User: The target is a DUF1643 domain-containing protein from Flavobacteriaceae, possibly just one domain of it.

Target sequence: MVHKHLPSIKVKAVFSECLQFRYCLTLTDLRKNSQRTVCVIMQNPSIADEQVADKSVQFLEKLIFYKNLAEFKQVGRILIVNQFARIQTRDFKGRSADIGKDNHAYLKNAICSSDIVLIAWGKRNPFPERQEVILNLLRHVGEKVILSTKKHPSRGSYTDFIKPMLI

Starting binder, a 69-residue minibinder: DERYEISEENLRRIRRAKNQAAEQFKEQAKGAKNRRERRAFKKRIKRQFRVFKRYFMRLLRASRKRRRR

The two are predicted to dock like this:
């Protein structure tokens, strides 16, 4: 099943030259005079690009732009970055080569550019070393509002899904 | 009133955030192996909770401005 990006959302994607890695997906809600940005950090990209969404990306568009949650008031832009930049839909193993050579720079830039960071790599994410690298980065940037999802967005619901995360 | 409903939901969210922060502090403090580490966790958690509280209180003020409209 192909998921569509929701209406009025402009999408920009940054891929590696070999197209095996997606370093950032930018979602901009054109209905809003945007003042705030959320950086969402997931495990690794699937099929979403500028033309199509995937289940997780579409869920995030709805959660952040459409559900009017207090946490996301005045948010008009989402930056999606990942523990690993390797594009892969199934059986992801999380090898060092899957990180992507430029991924750290895109993670740092997205976090620094954002007012809110949403950790969305899932409750059963099996990559504690990647988690710690990213959490240490978050501890060293300026004061950010850090939230987490209770489950991976591909398995999410809209009720009581977001909670503060102390790191 | 839509403004009122958002205010009650925001109060619940702030209350939940406060409870979650207290629980996370207790869990991290259990892992501390000495007094210096425990003190560092305490300081970091207090600072992070202050950031969350400031953000949510700003949202609550914005929600209340529309109450009588």

What is the site like?

Model: It includes the target's strand residues V145, I146 and P164, its C-terminal tail ending in L166 and I167, and a loop from N68 to K73. Target E71, E143 and D160 supply negative charge. The binder meets this surface with two helices. Nothing here is measured: all structures and effects on binding are a model's predictions.

User: Each mutant is built on the incumbent, the best binder so far. How does Q20→R + A21→E + Y55→R rank against the starting design?

Model: Below it in predicted binding. Binder Q20 and A21 in helix 1 lie by target P164 and L166, while Y55 in helix 2 packs on target E71 and V145 and hydrogen-bonds to the E71 backbone. The mutant has no reliable pose. Placing charges beside largely nonpolar groups may be the cost.

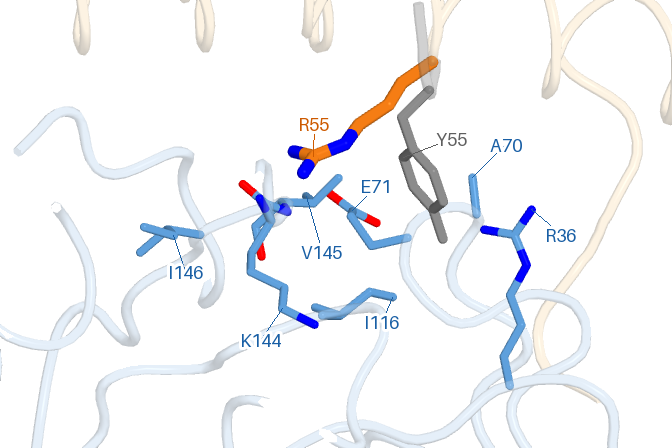
Y55→R overlaid on the earlier pose near target E71 and V145, with the old side chain gray, the new one orange and target residues blue. These views use one predicted model apiece and draw its polar contacts as dashes; some don't hold up in repeat predictions, and the text doesn't count them.

User: What does Q24→W + Q48→W + F52→K do to affinity?

Model: It reduces predicted affinity, and the placement becomes uncertain. Binder Q24 and Q48 hydrogen-bond to the backbone at the target's C-terminal end, and F52 lies against target V145, I146 and P164 through L166. Tryptophans probably cannot reproduce those bonds, and lysine brings charge to a greasy patch.

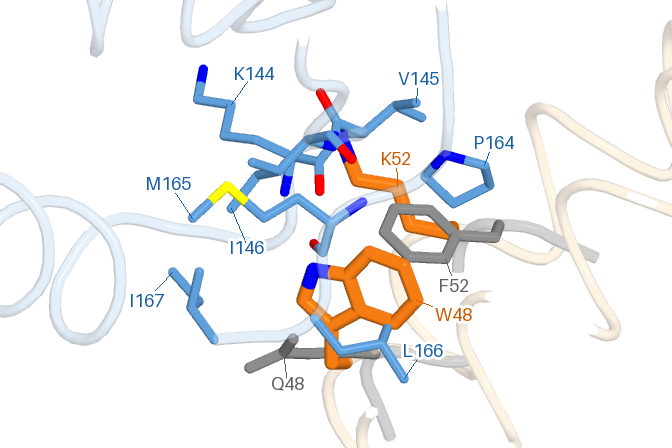
F52→K and Q48→W overlaid on the earlier pose, by target V145, I146 and L166.

User: Weaker or stronger: the binder with A17→V + Q28→N + Q48→H?

Model: Weaker, the model predicts, with no dependable pose. Binder A17 rests on target P164, and Q28 only grazes the tail. Histidine may lack the reach of Q48 toward the target's I167 backbone, though its effect is not isolated.

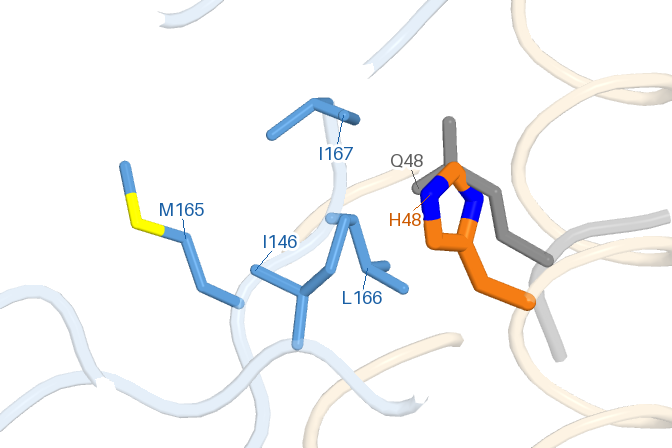
Q48→H beside target L166 and I167.

User: Does Y4→F + A22→E + V51→H improve complementarity?

Model: Yes, predicted binding improves greatly, making this the incumbent. In the binder's opening loop, Y4 has no steady contact, whereas F4 packs on target A70 and K73. In helix 2, H51 extends valine's contact with target E143 to K144 and V145. E22 makes no lasting contact.

Binder N10, I14 and F56 also gain packing, while Y55 and L59 lose some. Broader coverage by the two rings plausibly helps, but the credit cannot be divided.

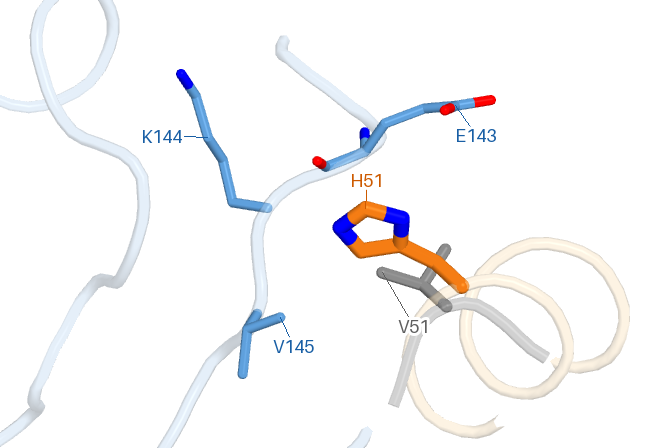
V51→H beside target E143, K144 and V145.

User: True or false: R44→E + I45→T + A62→Q makes the binder weaker.

Model: True, it is predicted to be far weaker and cannot be placed reliably. Binder R44 sits near target R139, so reversing its charge looks attractive. But R44 also packs there and hydrogen-bonds to the target's I167 backbone, a bond glutamate cannot donate. Threonine offers less nonpolar surface than I45 to target L166, and binder A62 hardly reaches target K73.

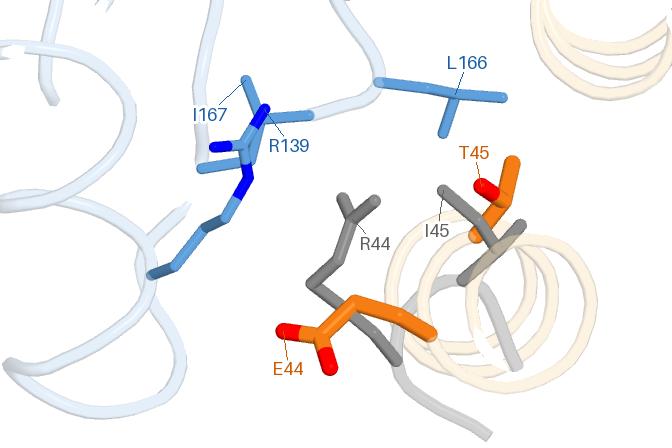
R44→E and I45→T near target R139, L166 and I167.

User: Can Q20→Y + I45→T + F52→G out-bind the incumbent?

Model: No, it falls far short in the prediction. Binder Y20 touches target K163 instead of P164, and T45 still meets L166. G52 merely brushes target V145, giving up phenylalanine's broad packing. Binder Q24 and Q28 also lose their backbone hydrogen bonds, and a new salt bridge from R47 to target E143 does not compensate. Emptying the hydrophobic center is a likely cause.

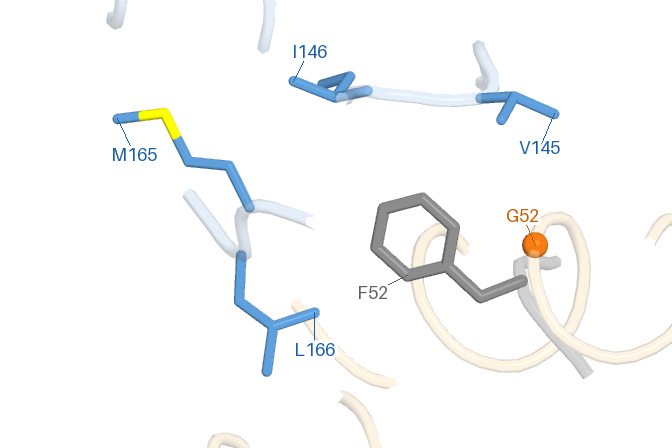
F52→G by target V145, I146, M165 and L166.

User: Where does Q20→I + R44→Y + H51→R rank?

Model: Far below the incumbent in predicted binding, without a trustworthy pose. Binder Q20 on target P164, R44 on the I167 backbone and H51 on E143 through V145 all change at once. Arginine might pair with target E143, but it would also sit near K144. The culprit is unclear.

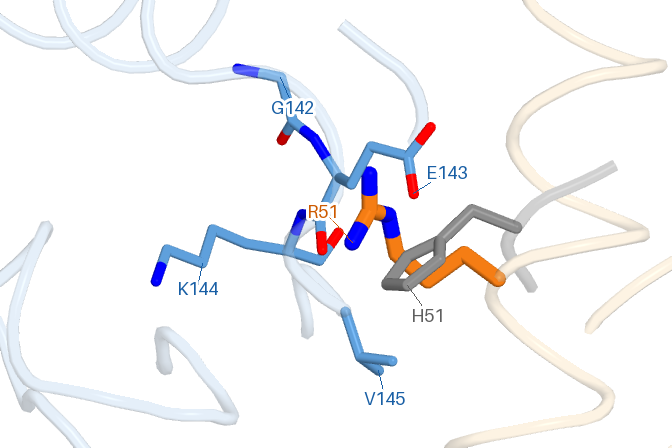
H51→R overlaid on the earlier pose, near target E143, K144 and V145.

User: How does Q28→L + R35→K + F52→M + Y55→F affect affinity?

Model: It raises predicted affinity, and the mutant becomes the incumbent. Binder L28 gives up a backbone hydrogen bond but still packs on target L166. Flexible M52 keeps target V145 and I146, trading M165 and L166 for P164. F55 loses tyrosine's bond to the target's E71 backbone but packs on E71 and I116 as well as V145. K35 stays clear of the target.

Binder F49 and L59 gain packing, while N10 and R13 leave target L69. Together, the changes suggest that nonpolar fit can outweigh some hydrogen bonds.

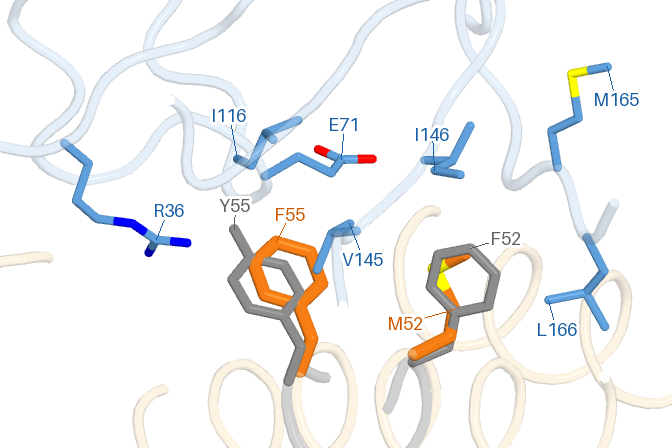
F52→M and Y55→F among target E71, I116, V145 and I146.

User: Is the binder weaker or stronger with D1→F + N10→M?

Model: Much weaker by prediction, with no settled pose. Binder D1 scarcely touches the target, but N10 in helix 1 hydrogen-bonds to the backbone of target N68 and A70. Methionine has no amide to do that, which may explain the loss.

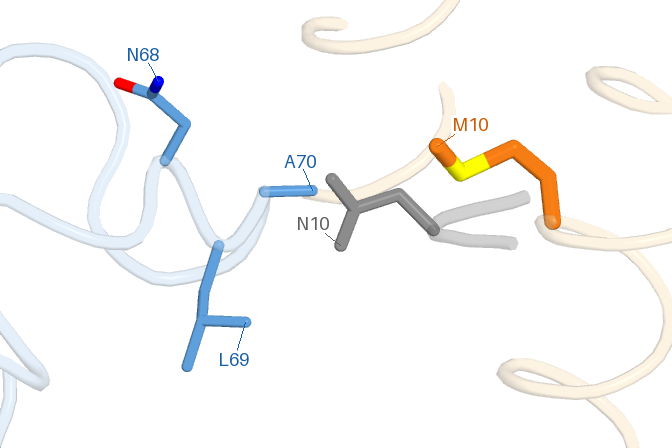
N10→M overlaid on the earlier pose, beside target N68, L69 and A70.

User: Does D1→S + N10→Q + R13→S + M52→Y make a better fit?

Model: No, predicted binding worsens sharply and the pose is uncertain. Besides changing the peripheral D1, this lengthens binder N10's amide side chain and removes R13's salt bridge to target E71. Tyrosine at 52 also brings a hydroxyl toward target V145, I146 and P164, where it may lack a partner.

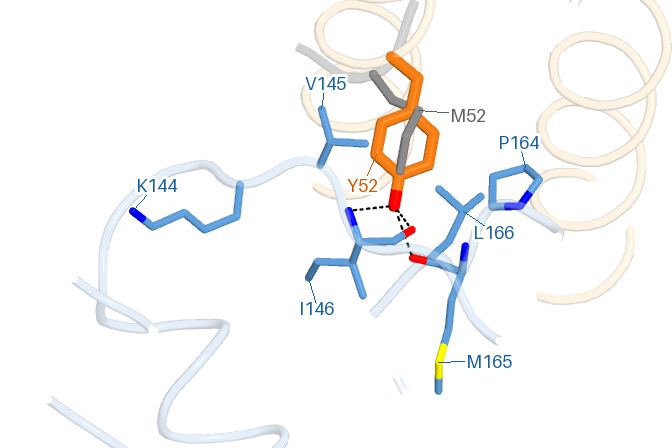
M52→Y near target V145, I146 and P164.

User: True or false: R36→G + A40→S weakens binding.

Model: False, it is predicted to strengthen it, so both mutations are kept. Binder position 36 is in the loop between the helices, and 40 is in helix 2. Neither has steady target contact before or after, so contacts do not explain the gain. Glycine might ease the turn.

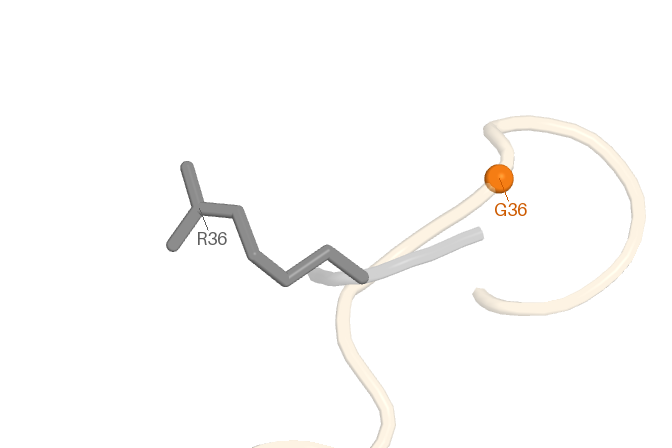
R36→G, with the old binder overlaid on the new pose and no target residue close enough to draw.

User: Can A17→M + R39→Q + F41→E beat the incumbent?

Model: Yes, it can in the model, and it takes over. Binder M17 keeps alanine's contact with target P164 and also reaches I162, a good chemical match for a long nonpolar side chain. Positions 39 and 41 in helix 2 stay off the target, though they could act indirectly. The gain comes despite binder I14 leaving target E71 and Q48 losing a bond to the M165 backbone.

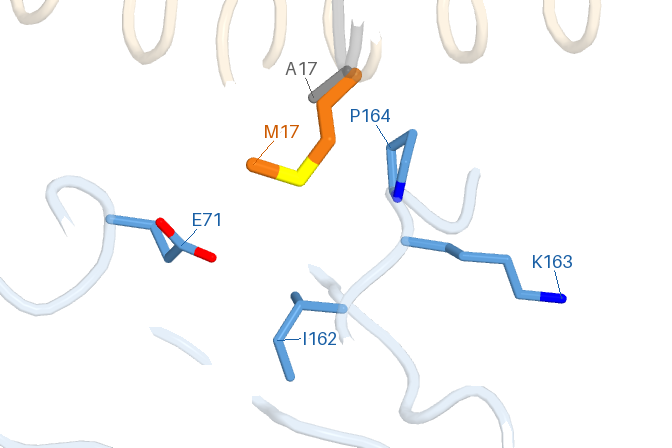
A17→M beside target I162, K163 and P164.

User: How should R3→K + Q48→F + F49→A be ranked?

Model: Far below the incumbent in predicted binding, with no credible pose. Binder R3 has no steady contact. Q48 and F49 both pack on target L166, and Q48 bonds to the I167 backbone. Losing both the amide and the neighboring ring probably loosens the hold on the tail.

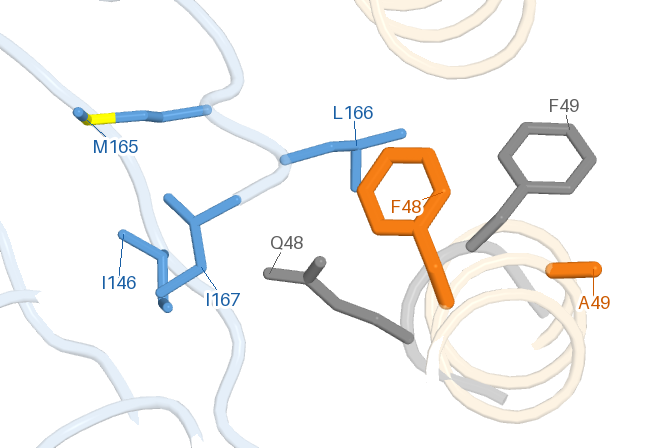
Q48→F and F49→A overlaid on the earlier pose, near target L166 and I167.

User: What happens to affinity with N10→Q + R13→S + M17→L + F49→A?

Model: Predicted affinity drops, though a pose survives. Binder Q10 bonds to the backbone of target N68 but no longer A70, and S13 loses the salt bridge to E71. L17 keeps target P164 but exchanges I162 for K163, and A49 barely reaches L166. Binder Q48 regains its bond to the target's M165 backbone, but the scattered losses seem to outweigh it.

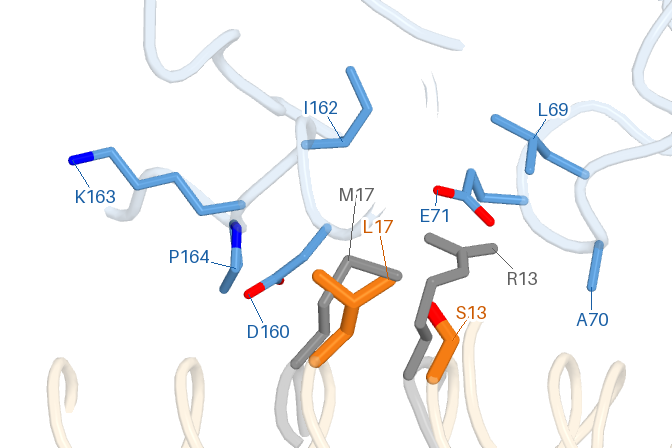
M17→L and R13→S near target E71, I162, K163 and P164.

User: Weaker or stronger with N10→Q + Q48→F?

Model: Far weaker, as computed. Here binder Q10 keeps the backbone bonds to target N68 and A70. F48 packs on target I146 and L166 but loses the I167 hydrogen bond. Binder M52 gains target V145, while F49 slips off L166 and F55 off I116. That makes position 48 the likelier cause.

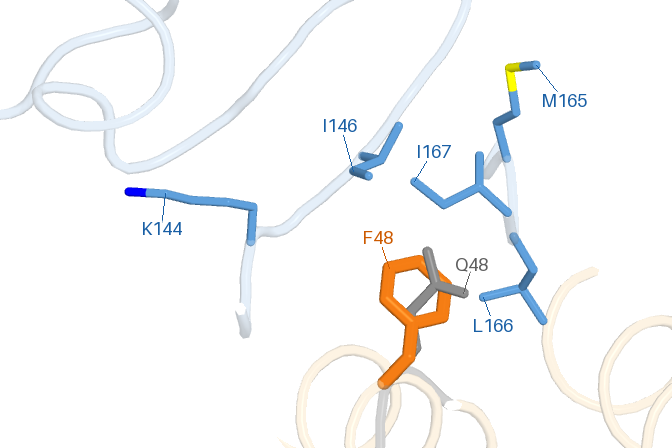
Q48→F by target I146, L166 and I167.

User: Does F4→Q + Q24→V + F55→H + F56→V improve complementarity?

Model: No, modelled binding worsens greatly, and no clear pose emerges. Binder F4 covers target N68, A70 and K73, F55 covers E71, I116 and V145, and F56 covers P164. Their replacements are smaller or more polar, and valine cannot make Q24's bonds to the target's P164 and L166 backbone. Any of these could matter.

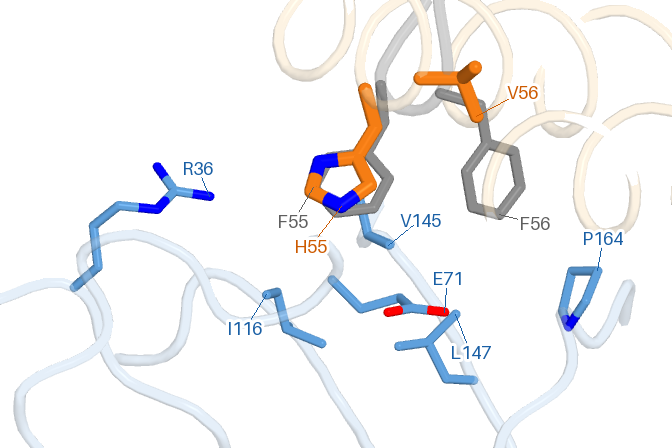
F55→H and F56→V near target E71, I116, V145 and P164.

User: True or false: Q48→F + F49→A on their own weaken the binder.

Model: True, predicted binding is far weaker, again without a reliable pose. The earlier R3→K is therefore not needed for the loss. Moving the ring from binder position 49 to 48 apparently cannot replace the packing on target L166 together with the bond to I167.

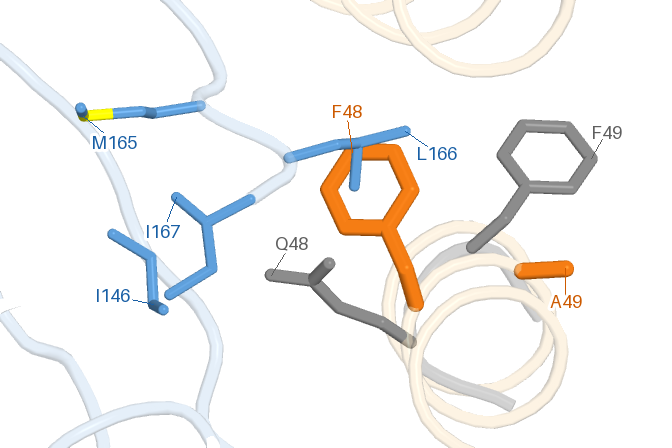
Q48→F and F49→A overlaid on the earlier pose, beside target M165, L166 and I167.

User: Can N10→Q + R13→S + Q48→F out-bind the incumbent?

Model: No, it is predicted to fall far short, and its placement is uncertain. Binder N10 and R13 hold the target's N68 to E71 stretch, and Q48 holds the tail, so both regions are disturbed. Every mutant with Q48→F does far worse, which implicates it, although it never appears alone.

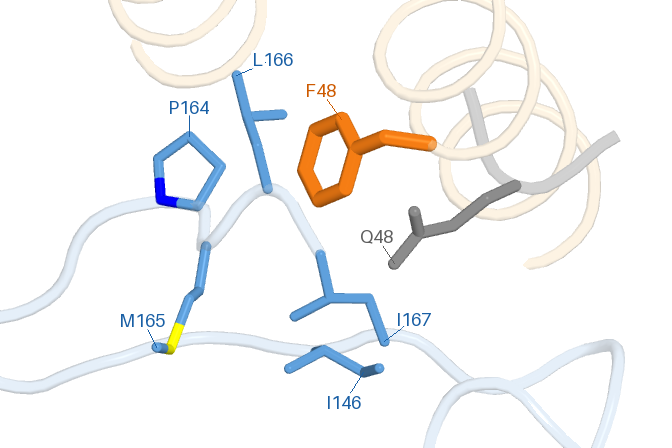
Q48→F near target I146, M165, L166 and I167.

User: Which design is best overall?

Model: The incumbent, which has a confident modelled interface and far better predicted binding than the start. It carries Y4→F + A17→M + A22→E + Q28→L + R35→K + R36→G + R39→Q + A40→S + F41→E + V51→H + F52→M + Y55→F.

Final sequence: DERFEISEENLRRIRRMKNQAEEQFKELAKGAKNKGERQSEKKRIKRQFRHMKRFFMRLLRASRKRRRR

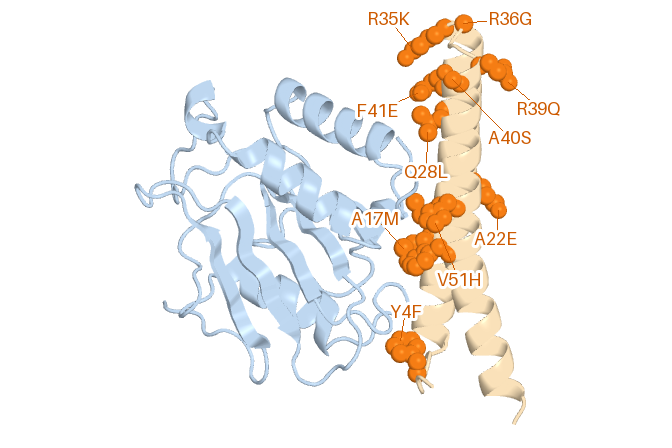
The whole final complex, with the target pale blue, the binder pale orange and side chains that differ from the start as orange spheres.

User: What does this target want from a binder?

Model: The predictions favor a nonpolar center with polar anchors around it. Binder M17, L28, F49, M52, F55 and F56 cover target I116, V145, I146, I162, P164 and L166. Binder F4 rests on the target's N68 to K73 loop, and H51 on E143 through V145.

For anchors, they favor hydrogen-bond donors facing the target's backbone: binder N10 at N68 and A70, Q24 at P164 and L166, and R44 and Q48 at I167. Binder R13, R16 and R47 form salt bridges with target E71, D160 and E143, respectively.

They disfavor rings in place of binder Q48, glycine or polar groups at 52, stripping the aromatic side chains, and replacing R44 merely because it sits near a like charge. Since the mutations come in groups, these preferences for single positions remain inferences.